An antibody Fv against a bacterial DUF3077 protein

The target is a small DUF3077 domain-containing protein from Pseudomonadota, and the sequence used here may be just one domain of it.

Target sequence: MNQTQRTPSKIFFIAPETDNRTLLEYACESLASANVMASDFARYLQGSQCNTMLGIQQSIMLGELAVNRVLDNLDPPA

The starting antibody Fv: VH: QVQLQESGPELVKPGASVKISCKASGYTFTHYYMSWVKQSNGKSLEWIGIIDPEDGETNYNQKFKGKATLTVDQASSTAYMQLNSLTSEDSAVYYCVRTKKVQPSFQYWGQGTTLTVSS VL: DIVLTQSPSSIYASLGERVTLTCKASQDIEMNLNWFQQKPGKSPKTLIYRNFILMDGVPSRFSGGGSGQDYSLTISSLEFEDIGIYYCLQTYEEPFTFGGGTRLEIK

The two are predicted to dock like this:
């Protein structure tokens, strides 16, 4: 009986034993891709639509910043 | 505190080989790539290659294939670069650089190893 | 290979001045740009990676911007400690390549 999709912290079906570093690496790649796509799309927009897309991009950038900080914090001092 | 400690300066004759070490501390050695960079005349920078300390897999700038060989020793958290068949054009400062594995980025640099090839 | 063109080659600026350096890539590098500073006789120090992420200990007066092929490094208020040479580096595709550098001096 596979109920992994009901895990509260997961949107997708991810293997239960995937470690936190690997999960954050997946999130980092996803956010980075979204950042680039939003930036690219904003170049084709005008006026308030462009401003809205740039605002979305800003929110994505903040997520990317946070994930990169957490990745670096997972390596404890020697 | 992340630290990359490179081996000391080298003065060698043409045709010889040298092995430069880079001892890593302050982080989990296998969680990051290690890149190597050549700086000539205090300004010209070239990427030599990159190694994954987890499995020893390497990728080289084509310009340095046959010149440079990258290895690691996980037990001592040390990366190595061997340079072969040295000429005066190999005289430079060589850096090791901790490189993120996801979306590669250069984060921390060693202090540099000066290599002088004297004829 | 991706060519990075930095401009200007030298900047002479006053203390407190806002300074902007540029780095143009020969193709879209999708924000995979790193900025580092090198002082005479010292090893490089990365300031910014991923175009906009500051390394620990880098003052907030430094910021990165741009996308696609056109990138910039801004120092909001120049200080004496900022003297040195600034390089950009792309890590989008191998071989990783460097810009030629911008020398920053106080006039």
């Amino acid at each position: 009986m596979n109920q992994t999709q009901r895990t509260p912290s997961k949107i997708f079906f991810i293997a239960p034993e995937t470690d936190n570093r690997t999960l954050l690496e997946y999130a980092c790649e996803s956010l980075a891709s979204a950042n680039v796509m939003a930036s690219d799309f904003a170049r084709y927009l005008q006026g308030s639509q462009c401003n809205t897309m740039l605002g979305i991009q800003q929110s994505i950038m903040l997520g990317e910043l946070a994930v990169n900080r957490v990745l670096d914090n997972l390596d404890p001092p020697a | 505190q992340v630290q990359l400690q490179e081996s000391g300066p080298e003065l060698v004759k043409p045709g010889a080989s040298v092995k430069i070490s880079c001892k890593a501390s302050g982080y989990t050695f296998t969680h990051y790539y290690m890149s190597w960079v050549k700086q000539s005349n205090g300004k010209s920078l070239e990427w030599i290659g990159i190694i994954d300390p987890e499995d020893g897999e390497t990728n080289y700038n084509q310009k340095f294939k046959g010149k440079a060989t990258l290895t690691v020793d996980q037990a001592s958290s040390t990366a190595y670069m061997q340079l072969n068949s040295l000429t005066s054009e190999d005289s430079a400062v060589y850096y090791c650089v901790r490189t993120k594995k996801v979306q590669p980025s250069f984060q921390y640099w060693g202090q540099g190893t000066t290599l002088t090839v004297s004829s | 290979d991706i060519v990075l063109t930095q401009s200007p080659s030298s900047i002479y600026a006053s203390l407190g001045e806002r300074v902007t350096l540029t780095c143009k890539a020969s193709q879209d590098i999708e924000m995979n740009l790193n900025w580092f500073q090198q002082k005479p006789g010292k090893s490089p120090k990365t300031l910014i990676y991923r175009n906009f992420i500051l390394m620990d200990g880098v003052p907030s007066r430094f910021s990165g911007g741009g996308s696609g092929q056109d990138y910039s490094l801004t120092i909001s208020s120049l200080e004496f400690e900022d003297i040195g040479i600034y390089y950009c580096l792309q890590t989008y595709e191998e071989p990783f390549t460097f810009g030629g550098g911008t020398r920053l001096e106080i006039k």

The site is mostly helical, taking in target residues from R21 to R43 and from Q57 to D72, plus D75 and P76 in a loop. It mixes acidic side chains, such as E25, E29, E64, D72 and D75, with nonpolar ones, such as A32, V36, M61 and L65. All structures and outcomes here are computed: a prediction decides each comparison, and nothing is measured in an assay.

Each mutant is built on the working design, the best so far, and compared with it. Antibody residues are marked heavy-chain or light-chain and numbered sequentially along each chain; unmarked residues are the target's.

What does light-chain E30P + R50Y do? Predicted affinity is far lower. In the starting design, light-chain E30 rests against V36, while light-chain R50 forms a salt bridge with E64 and a hydrogen bond to the backbone of A32. Tyrosine cannot supply that positive charge, and proline restricts the loop, but the mutant has no reliable pose to show which matters.

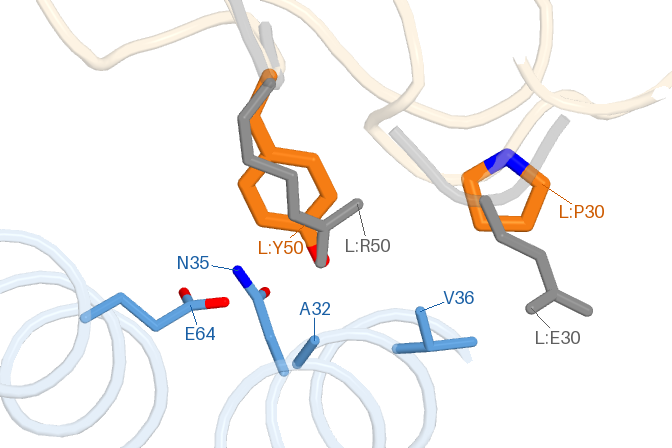
Light-chain E30P + R50Y near A32, V36 and E64, with old side chains gray, new ones orange and target residues blue. Here and below, any dashes link polar atoms that lie close in one sampled model; the discussion ignores those that don't recur across predictions.

How does heavy-chain K100Q + Q107N fare? It is a much poorer predicted binder. Heavy-chain K100 hydrogen-bonds to N68, and heavy-chain Q107 just grazes D72. Removing a positive charge near an acidic patch may be costly, though the mutant's placement is too uncertain to check.

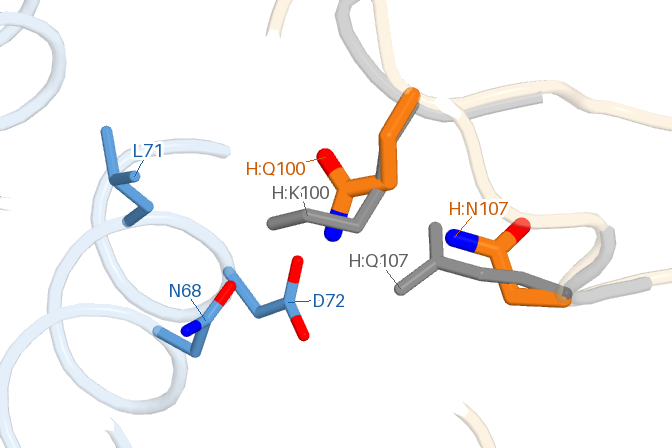
Heavy-chain K100Q + Q107N, laid onto the earlier design's pose, near N68, L71 and D72.

What about heavy-chain Q103R + light-chain Y49F? Predicted affinity is much higher, and this becomes the working design. Where glutamine hardly reached the target, the CDR-H3 arginine lies against E29 and A32, makes a salt bridge with E29 and hydrogen-bonds to S33. The framework phenylalanine, lacking tyrosine's hydroxyl, settles onto N68, and heavy-chain K100 gains a salt bridge with D72. Better charge matching is a plausible reason, but the two changes share the credit.

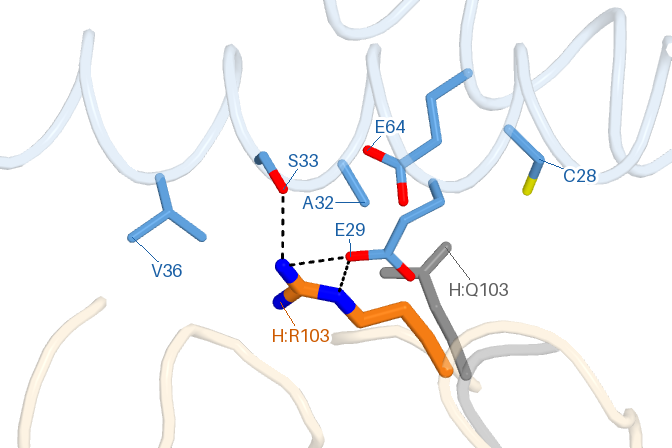
Heavy-chain Q103R with E29, A32 and S33.

Where does heavy-chain Y32V + light-chain D56S lead? To a poorer predicted binder. The CDR-H1 tyrosine hydrogen-bonds to D72 and D75, which the short, nonpolar valine cannot do. Heavy-chain R98 shifts its salt bridge from D72 to D75, and heavy-chain K100 loses its own. Light-chain D56 only brushes R69 by this stage, so the tyrosine seems the likelier loss.

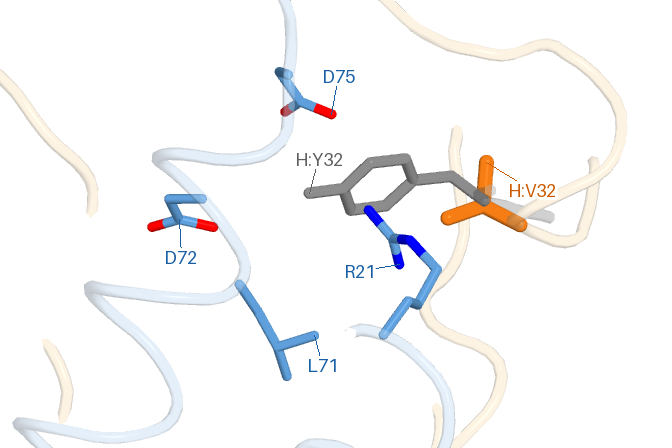
Heavy-chain Y32V with R21, D72 and D75.

What comes of heavy-chain T28R + light-chain N51S? Predicted affinity is about the same. The arginine leans on D75, which threonine scarcely touched, but forms no salt bridge, and heavy-chain Y32 loses its hydrogen bond to that aspartate. Light-chain position 51 has no lasting target contact either way. Neither change is kept.

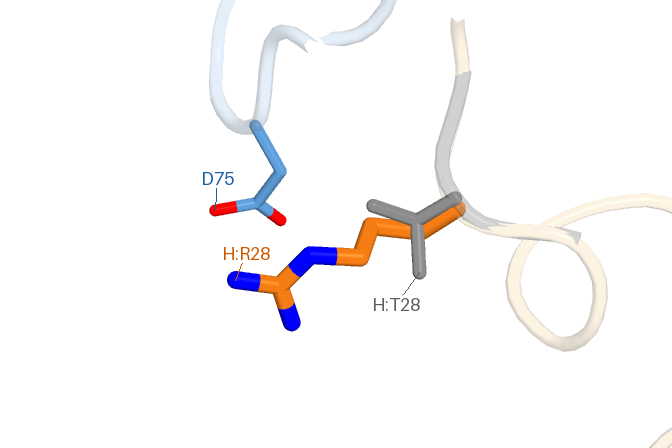
Heavy-chain T28R beside D75.

How about heavy-chain R98F + light-chain F49Y? This mutant is a poorer predicted binder. Phenylalanine gives up the arginine's salt bridge with D72 and finds no contact of its own, while heavy-chain Y32 and Q107 also let go of D72. The restored light-chain tyrosine only skims N68. An aromatic ring seems a poor substitute for a charge here, though the reversion may contribute.

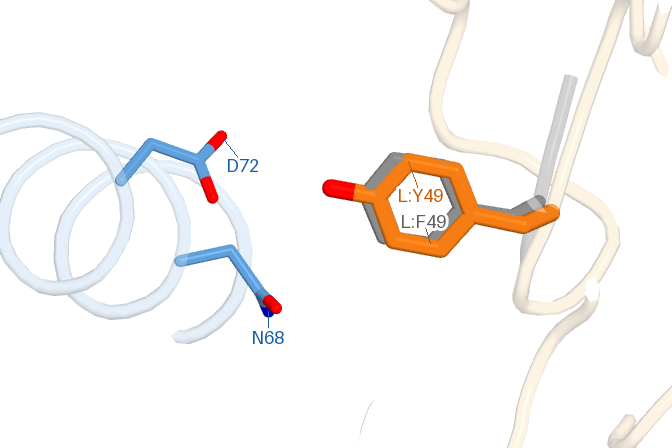
Light-chain F49Y with N68 and D72.

What happens with heavy-chain T28R + P53A? Predicted affinity is essentially unchanged, so the working design stays. Again the arginine rests on D75. Heavy-chain position 53, in CDR-H2, stays clear of the target as proline or alanine, and light-chain F49 slips off N68.

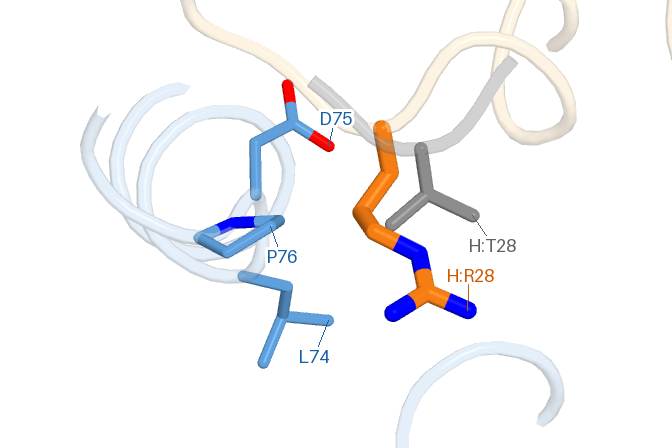
Heavy-chain T28R near L74, D75 and P76.

What is the effect of heavy-chain R103T + light-chain I53P? Predicted affinity is far lower. Threonine is short and uncharged, and the arginine's bonds to E29 and S33 disappear. In CDR-L2, isoleucine lies across L65 and N68, whereas proline keeps only L65. Heavy-chain K100 also loses its salt bridge with D72. Both chains give up contacts, so either change could be responsible.

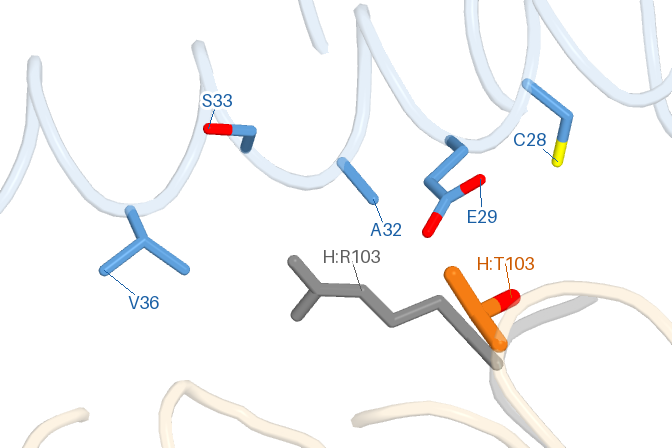
Heavy-chain R103T with E29, A32 and S33.

How does heavy-chain K100R + light-chain F52Y compare? It has lower predicted affinity, although both changes are conservative. The tyrosine adds hydrogen bonds to E64 and the backbone of M61, along with contact to L65. The arginine keeps lysine's hydrogen bond to N68 but loses the salt bridge with D72, and light-chain F49 and I53 come away from N68. Side-chain shape may matter here as well as charge.

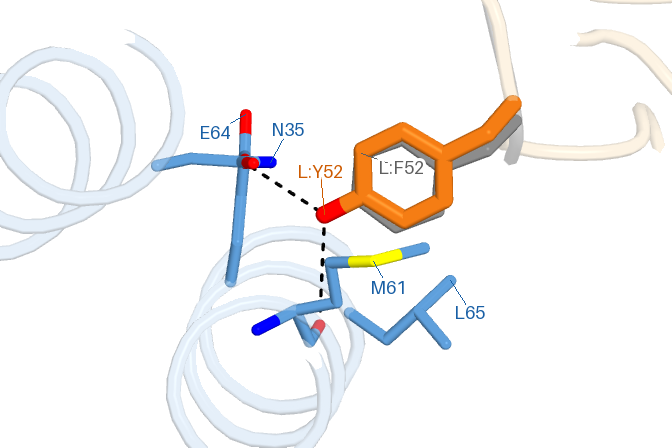
Light-chain F52Y with M61, E64 and L65.

What does heavy-chain T28R + P104K give? A better predicted binder, which becomes the working design. The arginine once more lies against D75, while heavy-chain position 104 has no steady contact before or after. Since the same arginine brought no net gain with other partners, the lysine may help through loop flexibility or added positive charge near an acidic surface. The contacts do not explain the gain.

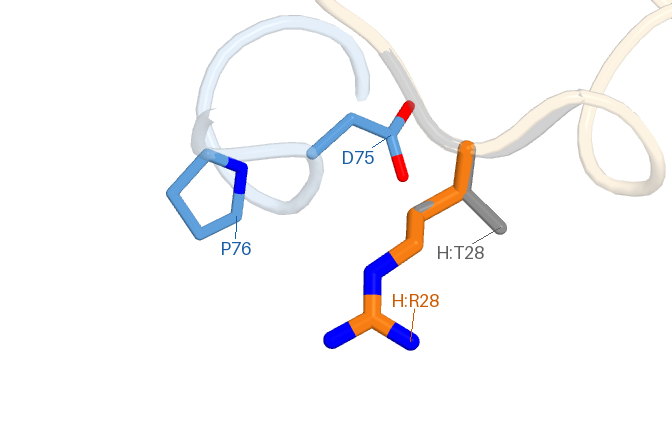
Heavy-chain T28R near D75 and P76.

What follows from heavy-chain K100Y + light-chain R50S? Predicted affinity is much lower. The tyrosine still hydrogen-bonds to N68 and adds packing against N68 and L71, but it cannot form lysine's salt bridge with D72. The small serine hardly reaches E64, which arginine held by a salt bridge. Heavy-chain Y32 and R98 lose their bonds to D72 as well. Extra packing apparently cannot replace these polar pairings.

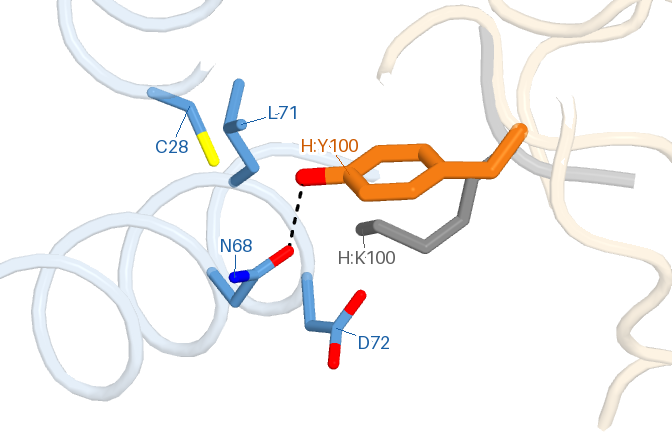
Heavy-chain K100Y with N68, L71 and D72.

How does heavy-chain H31K + light-chain I53S turn out? It is a far poorer predicted binder. The histidine touches both R21 and D75 and hydrogen-bonds to D75; lysine keeps only the contact with R21, itself positive. Serine is too small to cover L65 and N68 as isoleucine does. Placing a positive charge near the acidic loop does not guarantee that it finds a partner.

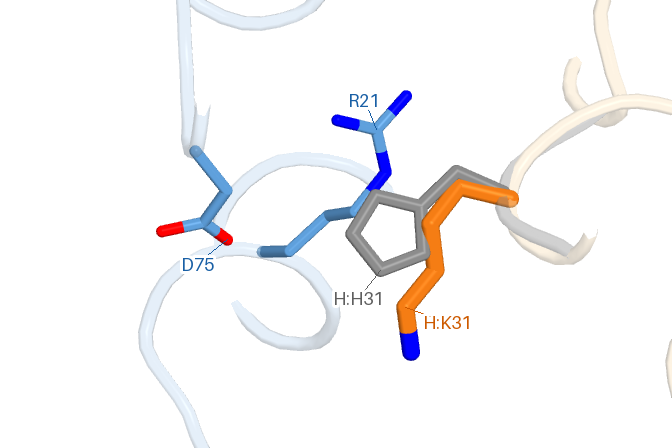
Heavy-chain H31K with R21 and D75.

And heavy-chain G26A + light-chain I53K? Predicted affinity is much lower. The heavy-chain change is peripheral, trading a faint touch on D75 for one on P77. The lysine still lies on L65, but loses N68 and brings its charge close to R69. Repulsion is a reasonable suspect, although replacing glycine could also strain CDR-H1.

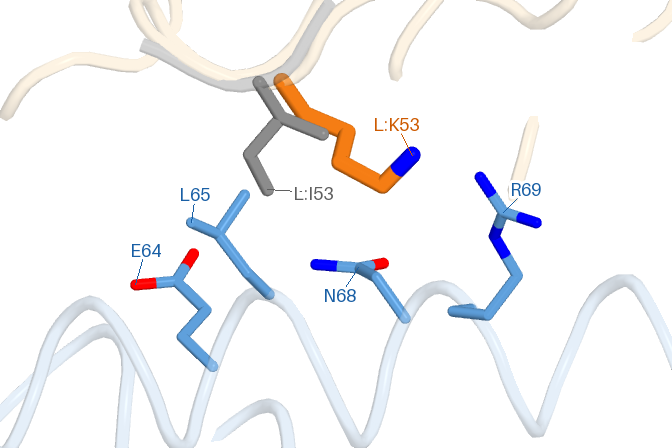
Light-chain I53K with L65, N68 and R69.

What is the outcome of heavy-chain R103F + light-chain F52Y? The mutant is a much poorer predicted binder. Phenylalanine covers C28, E29 and A32, yet offers neither the salt bridge to E29 nor the hydrogen bond to S33. The light-chain tyrosine again bonds to M61 and E64, and again light-chain F49 leaves N68. Together with the threonine mutant, this suggests that heavy-chain position 103 needs charge as well as bulk.

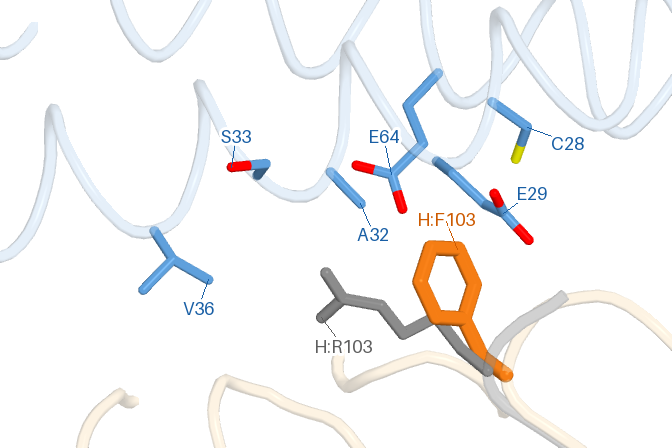
Heavy-chain R103F with C28, E29, A32 and S33.

What do we get from heavy-chain Y32D + light-chain F49L? Lower predicted affinity. The aspartate forms a salt bridge with R21, but sits near the like-charged E25 and abandons tyrosine's hydrogen bonds to D72 and D75. As with valine at this position, heavy-chain R98 moves from D72 to D75, hinting that the tyrosine organizes its neighbors. The leucine, meanwhile, loses phenylalanine's contact with N68.

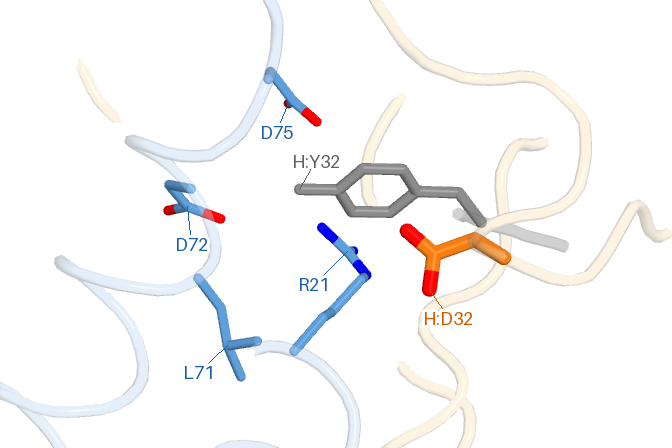
Heavy-chain Y32D with R21, D72 and D75.

How does light-chain R50G + I53Q do? Its predicted affinity is far lower. Glutamine preserves isoleucine's packing on L65 and N68 and adds a hydrogen bond to N68, but glycine leaves nothing to engage A32 or E64. Heavy-chain R103 switches to E64, giving up its bonds to E29 and S33. It appears that each of these glutamates needs its own positive partner.

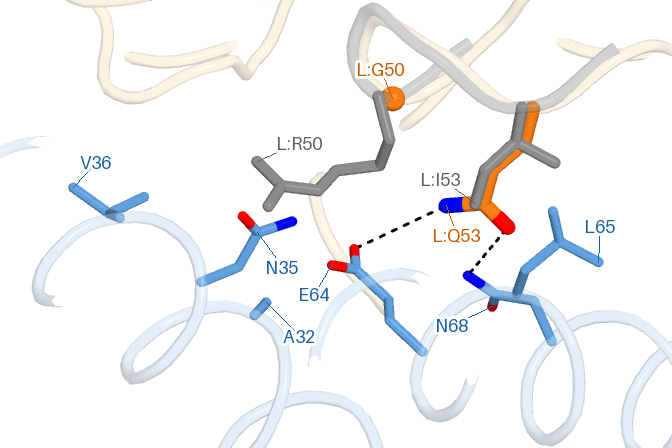
Light-chain R50G + I53Q with A32, E64, L65 and N68.

What about light-chain M31I + R50K? This is a far poorer predicted binder. The methionine only grazes N35, V36, S39 and Q57, while the arginine lies on A32 and pairs with E64. Lysine retains the charge, so arginine's reach and broad, flat tip may matter, or the branched isoleucine may disturb CDR-L1. With no dependable pose, contacts cannot settle it.

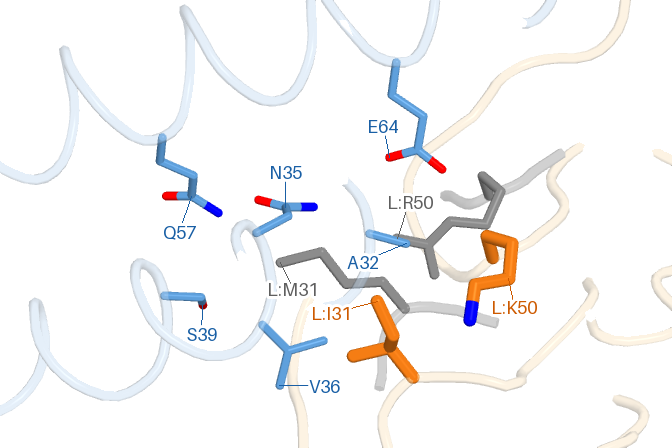
Light-chain M31I + R50K with A32, N35, V36 and E64.

Where does heavy-chain V102Y + light-chain F49W land? Predicted affinity is much lower. Valine sits against E25, C28 and E29; the larger tyrosine leaves E25 and stretches to A32, E64 and N68, hydrogen-bonding to E64. Tryptophan keeps phenylalanine's contact with N68. However, heavy-chain R103 loses A32 and S33, and heavy-chain R98 loses its salt bridge with D72. The added bulk probably displaces these neighbors.

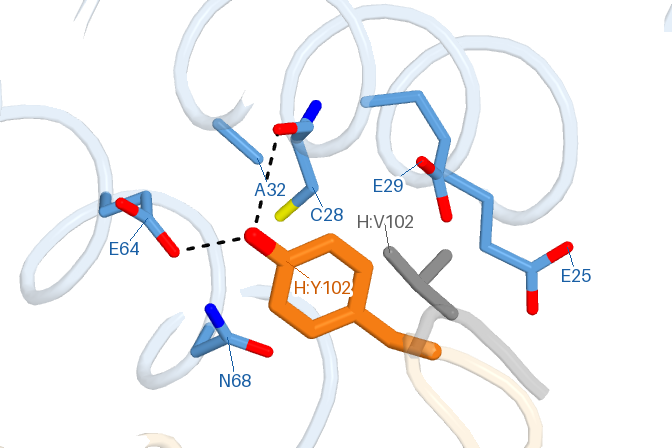
Heavy-chain V102Y with E25, C28, E29, A32, E64 and N68.

The best design overall carries heavy-chain T28R + Q103R + P104K and light-chain Y49F. It is a much better predicted binder than the start, with a confidently modelled interface.

Final sequence: VH: QVQLQESGPELVKPGASVKISCKASGYRFTHYYMSWVKQSNGKSLEWIGIIDPEDGETNYNQKFKGKATLTVDQASSTAYMQLNSLTSEDSAVYYCVRTKKVRKSFQYWGQGTTLTVSS VL: DIVLTQSPSSIYASLGERVTLTCKASQDIEMNLNWFQQKPGKSPKTLIFRNFILMDGVPSRFSGGGSGQDYSLTISSLEFEDIGIYYCLQTYEEPFTFGGGTRLEIK

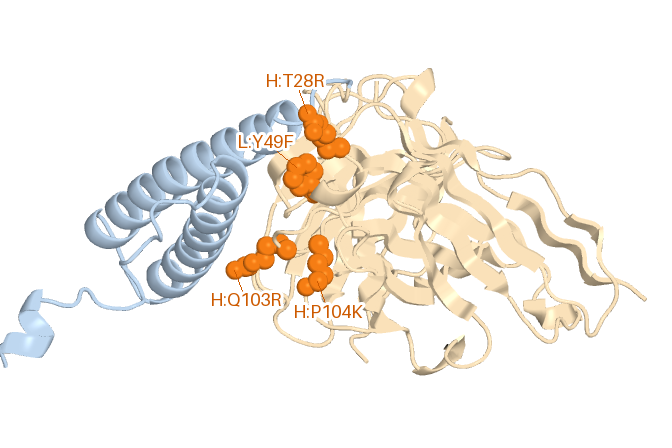
The final complex, with the target pale blue, the binder pale orange and the side chains that differ from the start as orange spheres.

What does this target want from a binder? The predictions favor well-placed positive charges against its acidic residues: heavy-chain R103 at E29, heavy-chain R98 and K100 at D72, and light-chain R50 at E64. Hydrogen bonds from heavy-chain H31 to D75, Y32 to D72 and D75, and Q107 to D72 complete that network. They also favor nonpolar side chains of the right size: a compact heavy-chain V102 against C28, light-chain F49 on N68, light-chain F52 on M61 and light-chain I53 across L65 and N68. Heavy-chain R28 and K104 belong in the favored set, though their roles are less clear.

Because changes come in pairs, these preferences are inferences. The predictions argue against trading the paired charges for aromatic or small residues, assuming lysine and arginine are interchangeable, putting a positive charge next to R69 or a negative one next to E25, and adding bulk that wins new contacts at the expense of existing salt bridges.